# Fitting a minibinder to a prolyl isomerase

How can a small protein cover a surface that is part oily and part polar? The target, a peptidyl-prolyl cis-trans isomerase from Planctomycetota, presents aromatic and aliphatic side chains among glutamines, threonines and exposed backbone. A binder has to shield the former from water without leaving the latter short of hydrogen-bond partners.

Target sequence: MSRIWWTTCCLTIVCLLVAGCDPPSPQGKLPPNGASKEPPQVTPGPVDPDAPEEYTTTASGLKYRIRRRSEGKKPTVKSIVKVHYRGQLQDGKIFDTTYGKMGQSTQFPVTQVIPGWTEGLQLIGEGGMIELDIPADLGYGSKGAGQLIPPDADLHFLVEILEVTP

Starting binder, 78 residues long: QKLRELLSERQRKELDDLLRKHGFSEEEIEEMYRNLRERNALGSPARARNKDGKEAQVFINIKGEAFLIVDGKAYKLQ

Structure prediction before any mutation:
């Protein structure tokens, strides 16, 4: 169940047109009570239509690609960022995320996270979204972290900056 | 046994005082400590929310230094 599910669901429903073709109702006039009773769902925001497909490698070895540009202020080393993120191992296994049912944003001082994040967060501004491919040297190194991040793991993150506090 | 403590006694006193100052009850502070032990094992920051909806987060960085984030400020626990 991913963010492409609604697109995939639409393609699947095309084969079963009856389910997706119910008559629309004028929801704006008289919405039913409790129409929005589902728990909050937190999903990544939109990707820019012209977002680059290719990754850029910085001098440190960090690889990134900007998914959504922002004119908002960029974090500095003194900043606190409020973010949504999803972290994955090289095999795609999610080891941590703020997205999903009952998802909540998390705050970090920019200098108190793994080095790949410290560098990567300063590449976009408030409101932006970035993907980071973080080699282990810029991540948790040979020690790993907890039971979910093994030694020498390369990490993939999707990060949205919701707020930058100087 | 003290080596298993995530925070020193001084750090815990400082954290308690800061959380009380920011409007967290003793029960909410205990929930923070419970979450801190669980979250740190998974690498995620621990959270607590008071009855007014204010959120506090505690995390321990890769160097073992502990931080409280509340009201847009980061406090390094001494």
């Amino acid at each position: 169940m991913s963010r492409i599910w609604w697109t995939t669901c639409c393609l699947t429903i095309v084969c079963l047109l009856v389910a997706g073709c119910d008559p629309p109702s004028p929801q704006g006039k008289l919405p039913p009570n409790g129409a929005s009773k589902e728990p909050p769902q937190v999903t990544p925001g939109p990707v820019d239509p012209d977002a680059p497909e290719e990754y850029t490698t910085t001098a440190s070895g960090l690889k990134y690609r900007i998914r959504r540009r922002s004119e908002g202020k960029k974090p500095t080393v003194k900043s606190i960022v409020k973010v949504h993120y999803r972290g994955q191992l090289q095999d795609g296994k999610i080891f941590d995320t703020t997205y999903g049912k009952m998802g909540q944003s998390t705050q970090f001082p920019v200098t108190q996270v793994i080095p790949g994040w410290t560098e990567g967060l300063q590449l976009i501004g408030e409101g932006g979204m970035i993907e980071l491919d973080i080699p282990a040297d810029l991540g948790y190194g040979s020690k790993g972290a907890g039971q979910l991040i093994p030694p020498d793991a390369d990490l993939h993150f999707l990060v949205e900056i919701l707020e930058v506090t100087p | 046994q003290k080596l298993r403590e995530l925070l020193s006694e001084r750090q815990r006193k400082e954290l308690d005082d800061l959380l009380r100052k920011h409007g967290f009850s003793e029960e909410e502070i205990e929930e923070m400590y419970r979450n801190l032990r669980e979250r740190n094992a998974l690498g995620s920051p621990a959270r607590a929310r008071n009855k007014d909806g204010k959120e506090a987060q505690v995390f321990i960085n890769i160097k073992g230094e502990a931080f409280l984030i509340v009201d847009g400020k980061a406090y390094k626990l001494q």

All structures and outcomes here are computed predictions of the interface, and no experiment backs them. Each candidate makes its swaps in the binder and is compared with the running best, which is initially the starting design.

## The binder's sheet near the target's Gln112 and Pro109

Problem: What does N61F do in the binder's third strand?

Solution: The candidate ranks far worse. Asn61 lies against the target's Gln112 and hydrogen-bonds to it, whereas the Phe61 version cannot be placed reliably on the target. A bulky ring with no polar group is probably a poor substitute for the small amide.

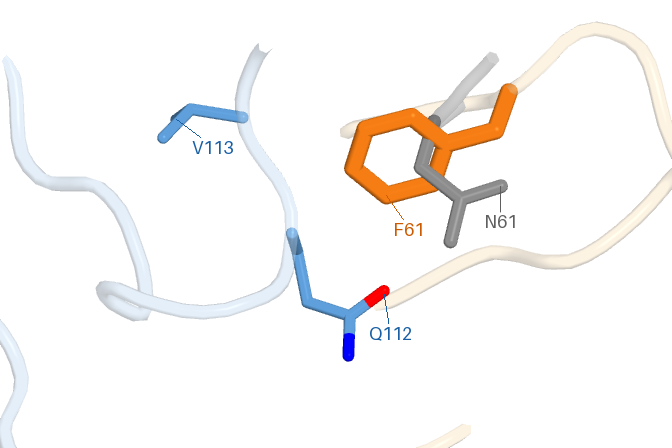
N61F laid onto the earlier pose, with the old side chain gray, the new one orange and the target's Gln112 and Val113 blue. Only one of the repeated predictions is pictured each time, with dashes for its possible hydrogen bonds; the text follows the consensus of the predictions, so the two can differ.

Problem: Does the charge reversal E65K, in the fourth strand, matter?

Solution: The ranking is essentially unchanged. Glu65 only grazes the target's Gln112, and Lys65 makes no lasting contact, so charge seems to count for little here.

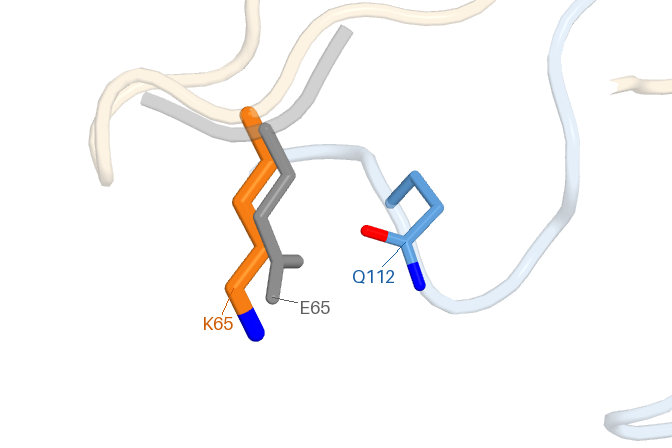
E65K beside the target's Gln112.

Problem: What follows from I69G, further along that strand?

Solution: This is expected to be a much weaker binder. Ile69 rests on the target's Gln107, Phe108 and Pro109, and with glycine the docking becomes uncertain. Removing the side chain gives up that nonpolar cover and may also loosen the strand.

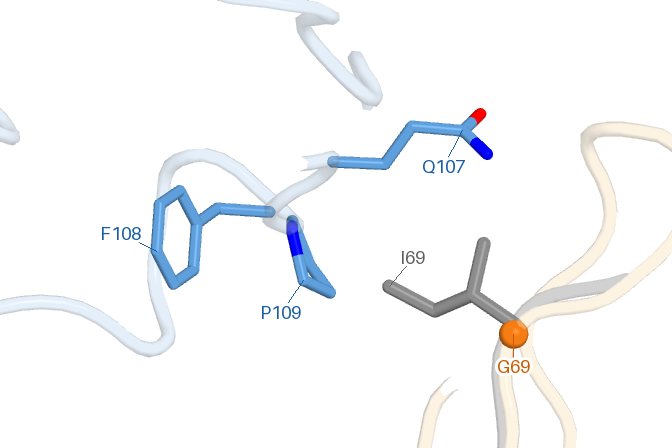
I69G laid onto the earlier pose, near the target's Gln107, Phe108 and Pro109.

Problem: How does I69Y fare at the same position?

Solution: It too ranks far worse, with no dependable binding arrangement. Since both glycine and tyrosine fail, the space over the target's Gln107 to Pro109 appears to suit a medium-sized, branched hydrocarbon.

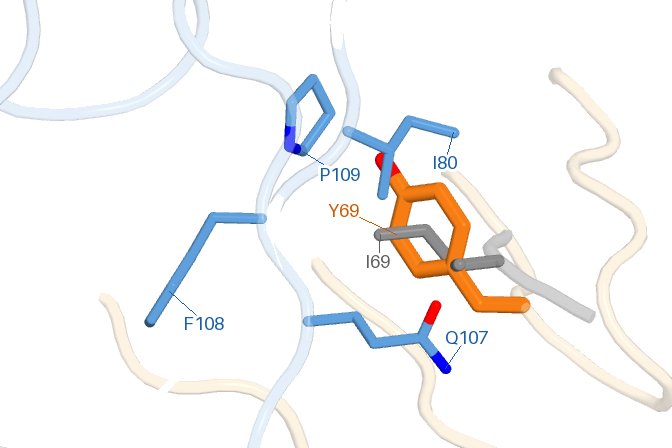
I69Y with the target's Ile80, Gln107, Phe108 and Pro109.

Problem: What happens with N61Q, which lengthens the side chain by one carbon?

Solution: A much weaker binder is expected. Asparagine's hydrogen bond to the target's Gln112 gives way to a complex whose arrangement is in doubt. Glutamine keeps the amide, which suggests that reach matters as well as polarity.

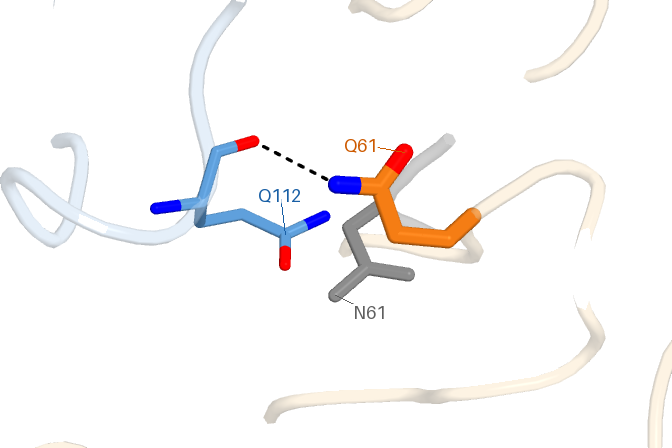
N61Q next to the target's Gln112.

## The binder's first helix and outer strands

Problem: What is the effect of K2R in the first helix?

Solution: The candidate ranks far better and becomes the running best. Neither Lys2 nor Arg2 holds a contact with the target, but the binder shifts its position. Its Ala41 now meets the target's Phe95 and forms a backbone hydrogen bond to Tyr140, while its Leu42 reaches the target's Tyr85. Closer engagement of these aromatic residues plausibly accounts for the gain, though the contacts do not explain how so remote a swap causes it.

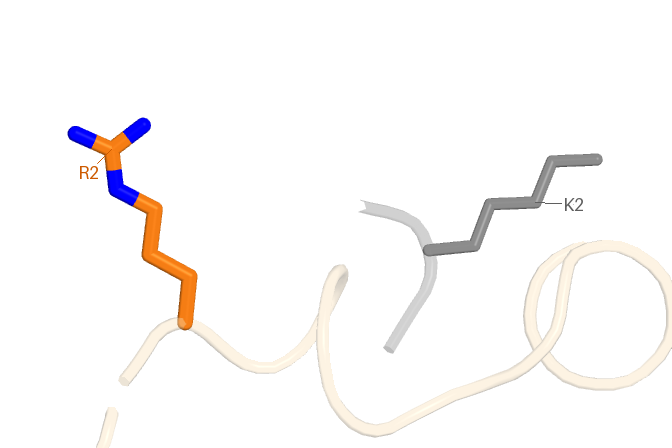
K2R with the old binder laid onto the new pose and no target residue near enough to draw.

Problem: With Arg2 carried forward, how does A74R do in the fifth strand?

Solution: It ranks far worse. Ala74 just brushes the target's Ile80 and Pro109, and the arginine version finds no convincing fit. A long, charged side chain is probably hard to accommodate beside these nonpolar residues.

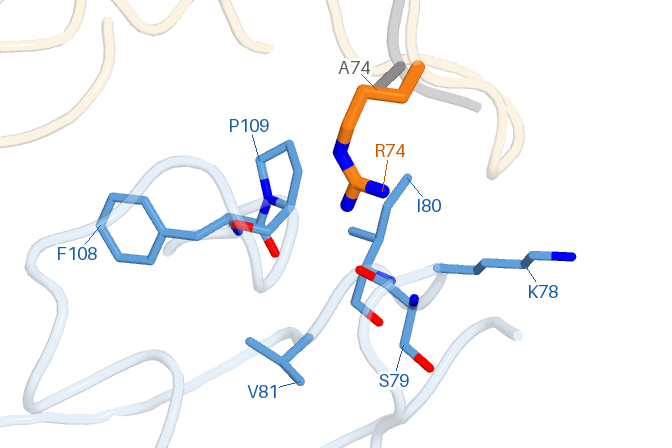
A74R laid onto the earlier pose, near the target's Lys78, Ile80, Phe108 and Pro109.

Problem: What comes of R47F in the second strand?

Solution: This is expected to be a stronger binder, and it takes over as the running best. Arg47 hydrogen-bonds to the target's Thr106 and the backbone of Ser105, while Phe47 instead lies against Gln104. The binder's Asn61 also loses some close contact with the target's Gln112 but keeps its hydrogen bond. Exposed hydrogen bonds compete with water, so a ring covering the glutamine may be worth more.

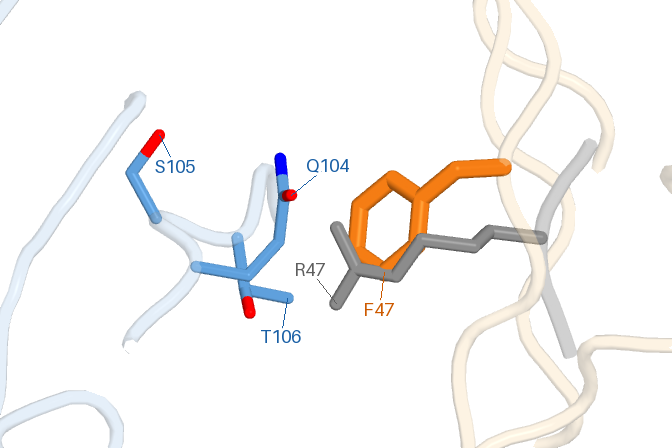
R47F beside the target's Gln104, Ser105 and Thr106.

Problem: With Arg2 and Phe47 in place, how does F67S/A74I compare?

Solution: The pair ranks far worse. Phe67 leans on the target's Gln112, which Ser67 hardly reaches. Ile74 makes fuller contact with the target's Ile80 and Pro109 than alanine does. Losing the ring may outweigh that gain, or position 74 may tolerate little bulk, and this candidate cannot separate the two.

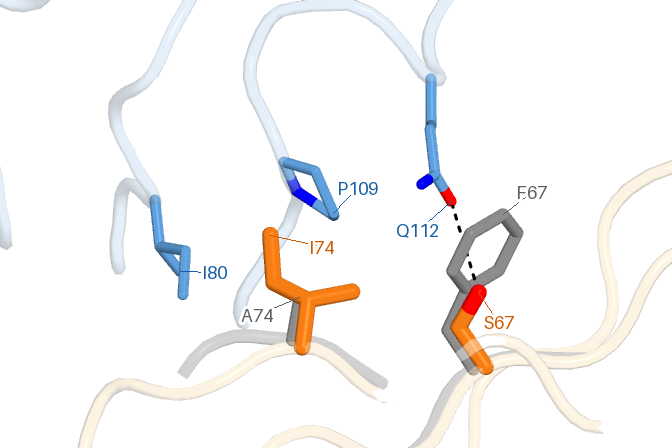
F67S/A74I with the target's Ile80, Pro109 and Gln112.

Problem: What about R39N/P45T, in the first and second strands?

Solution: The candidate ranks better, so both swaps join the running best. Asn39 stays against the target's Asp96 but gives up arginine's hydrogen bonds to Tyr85 and Thr106. Thr45 only skims the target's Thr106, where proline sits snugly. Elsewhere, the binder's Ala74 settles against the target's Ile80, and its Leu42 leaves the target's Phe157. These mostly reduced contacts do not explain the improvement, and neither swap can take the credit alone.

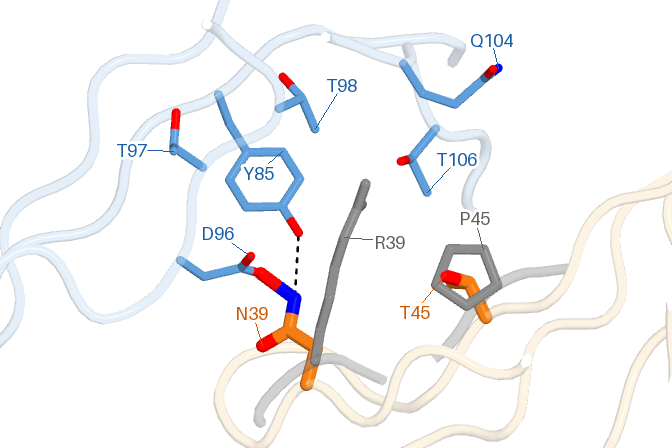
R39N/P45T near the target's Tyr85, Asp96 and Thr106.

## The target's aromatic pocket and its rim

Problem: On a binder now carrying K2R/R39N/P45T/R47F, what does N61M do?

Solution: It is expected to be a much weaker binder. Met61 touches the target's Gln112 but loses asparagine's hydrogen bond, and the whole binder moves. Its Leu42 and Glu55 lose their hydrogen bonds to the target's Tyr140 and Gln104, respectively, and its Phe59 comes off the target's Pro109. Together with the phenylalanine and glutamine results, this suggests that a short polar side chain helps hold the binder in register.

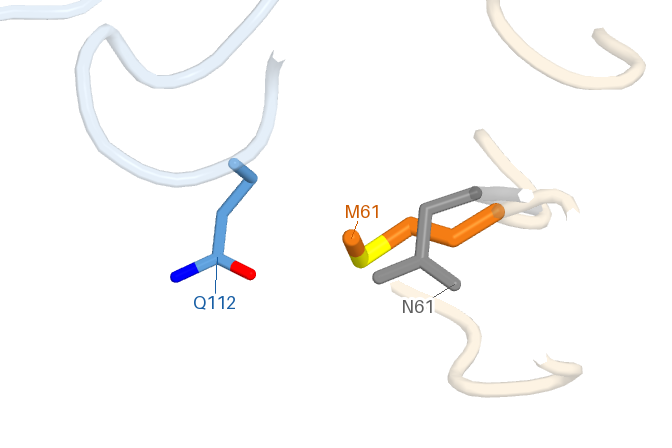
N61M beside the target's Gln112, with the old binder laid onto the new pose.

Problem: How does A41V/E55W, in a loop and the third strand, turn out?

Solution: It ranks worse. Val41 keeps alanine's contacts with the target's Phe95 and Tyr140 and adds Ile149. Trp55 scarcely meets the target's Gln104, to which Glu55 hydrogen-bonds. The binder's Leu42 regains the target's Phe157, and its Gln57 bonds to the target's Thr106. Losing the glutamate's bond may outweigh these additions, although valine could also be responsible.

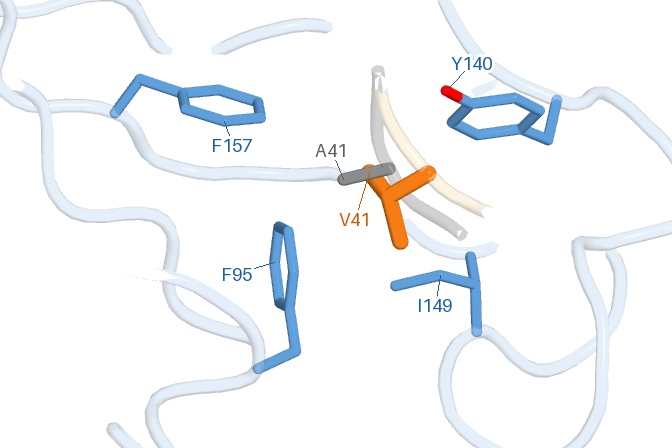
A41V among the target's Phe95, Tyr140, Ile149 and Phe157.

Problem: What does L42P change in the second strand?

Solution: The candidate ranks about level, and the running best stands. Like leucine, Pro42 nestles among the target's Tyr85, Phe108, Val113 and Trp117, but the backbone hydrogen bond to Tyr140 disappears. The binder's Ala41 trades the target's Phe95 for Phe157 and a backbone bond to Asp96. Its Asn40 replaces Asn39 against the target's Asp96, and its Phe59 leaves the target's Pro109. Gains and losses seem to cancel while the pocket keeps a nonpolar occupant.

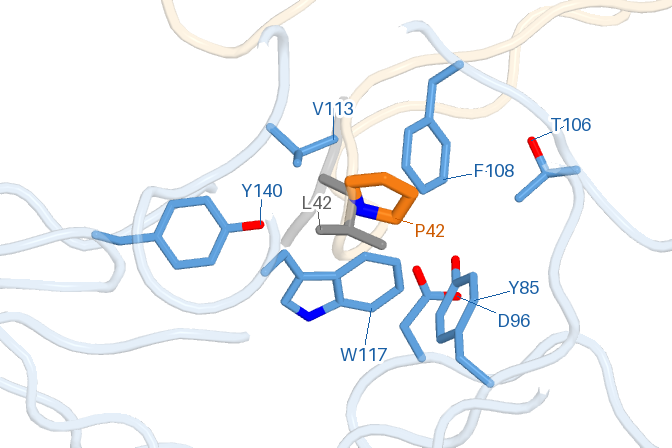
L42P among the target's Tyr85, Phe108, Val113, Trp117 and Tyr140.

Problem: Where does E55A/I62M, in the third strand and the following loop, leave the design?

Solution: A weaker binder is expected. Ala55 cannot make glutamate's hydrogen bond to the target's Gln104, while Met62 touches the target's Tyr140 just as isoleucine does. Both candidates lacking Glu55 rank worse, which points to that bond, but each also carries a second swap.

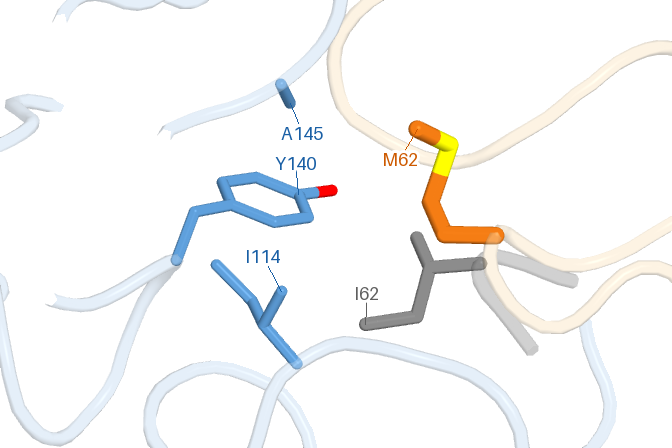
I62M near the target's Ile114, Tyr140 and Ala145.

Problem: What results from L42F/K73R, in the second and fifth strands?

Solution: The ranking hardly moves, and neither swap is kept. Phe42 retains the target's Phe108, Val113 and Trp117, exchanges Tyr85 for Ile114 and Phe157, and loses the backbone bond to Tyr140. Arg73, like lysine, only grazes the target's Ile80. The binder's Ala41 picks up the target's Asp96 and Phe157, while its Asn39 and Ile69 lose the target's Asp96 and Pro109, respectively. The pocket apparently accepts more than one hydrophobic shape.

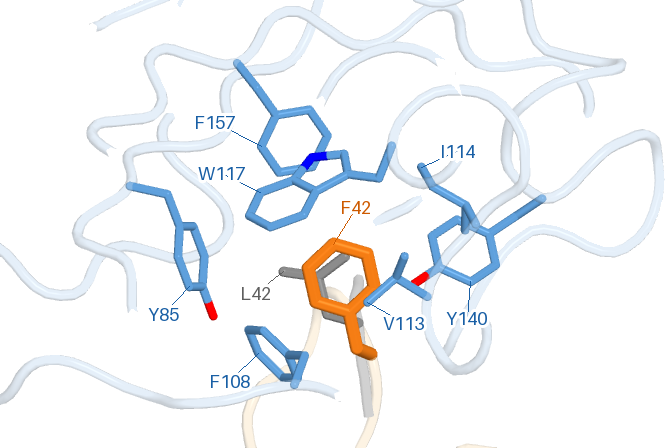
L42F with the target's Tyr85, Phe108, Val113, Ile114, Trp117 and Phe157.

Problem: What difference does F67Y make by adding a hydroxyl?

Solution: It is expected to bind about as well, so Phe67 stays. Tyr67 preserves the ring's contact with the target's Gln112 and adds a hydrogen bond to it, while the binder's Gln57 gains one to the target's Thr106. These bonds may do little more than replace bonds to water.

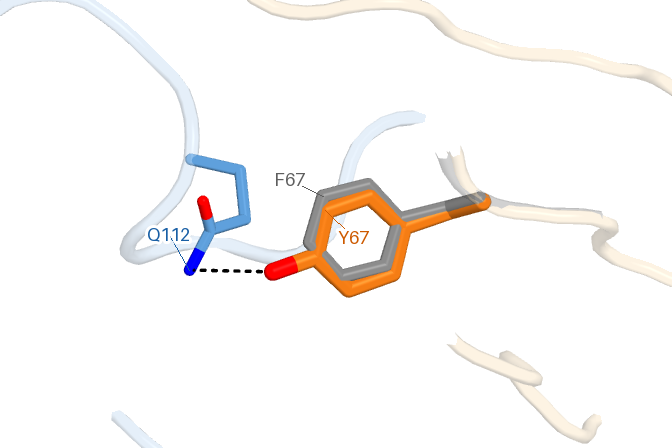
F67Y against the target's Gln112.

Problem: How does L42N/F59R, in the second and third strands, compare?

Solution: This candidate ranks far worse. Asn42 keeps the target's Phe108, Val113 and the bond to Tyr140, and it bonds to the backbone of Ile114, but it loses Tyr85 and Trp117. Arg59 stays on the target's Phe108 and bonds to Thr106, giving up phenylalanine's contacts with Pro109 and Gln112. The binder's Ala41 moves from the target's Phe95 to Tyr85 and Asp96, and its Asn39 loses the target's Asp96. Burying polar groups on an oily surface is probably costly, though either swap could dominate.

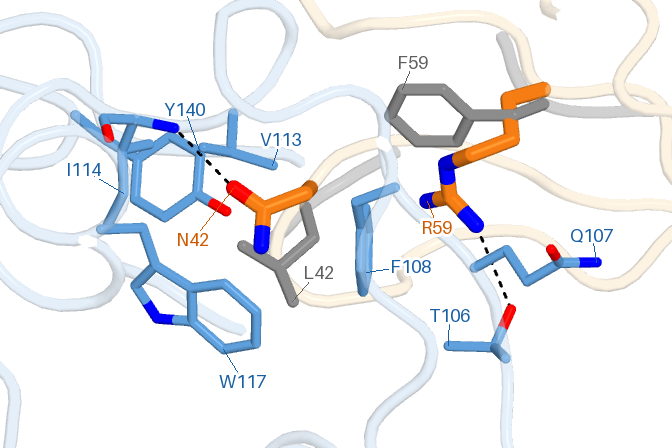
L42N/F59R near the target's Thr106, Phe108, Val113, Ile114, Trp117 and Tyr140.

## What this target wants

The best design overall carries K2R/R39N/P45T/R47F. It has a confidently predicted interface and is expected to be a much stronger binder than the start.

Final sequence: QRLRELLSERQRKELDDLLRKHGFSEEEIEEMYRNLRENNALGSTAFARNKDGKEAQVFINIKGEAFLIVDGKAYKLQ

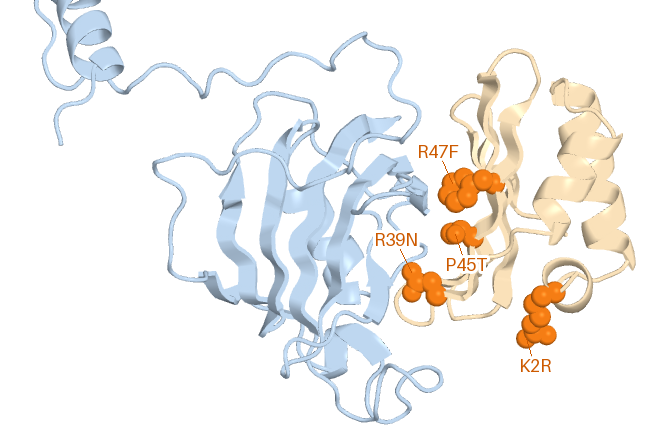
The final complex, with the target pale blue, the binder pale orange and the side chains that differ from the start as orange spheres.

The predictions favor a hydrophobic residue at binder position 42, in the pocket formed by the target's Tyr85, Phe108, Val113 and Trp117. Leucine, proline and phenylalanine all appear to serve. Beside it, the binder's Ala41 and Ile62 cover the target's Tyr140. Along the sheet, the preferred design keeps Phe59 and the medium-sized Ile69 over the target's Pro109, and the small Ala74 by the target's Ile80.

At the rim, the target's Gln112 is best served by the short amide of Asn61 and probably a ring at position 67. The target's Gln104 suits Phe47, probably helped by a hydrogen bond from Glu55. The binder's Arg37 forms a salt bridge with the target's Asp96, and its Gln57 bonds to the backbone of the target's Gln107, though neither is varied here. Arg2 and the Asn39/Thr45 pair are favored for reasons the contacts leave unclear.

The predictions argue against longer side chains at 61, glycine or tyrosine at 69, arginine at 74, and polar residues at 42 and 59 together. They also give little reason to add hydrogen bonds for their own sake.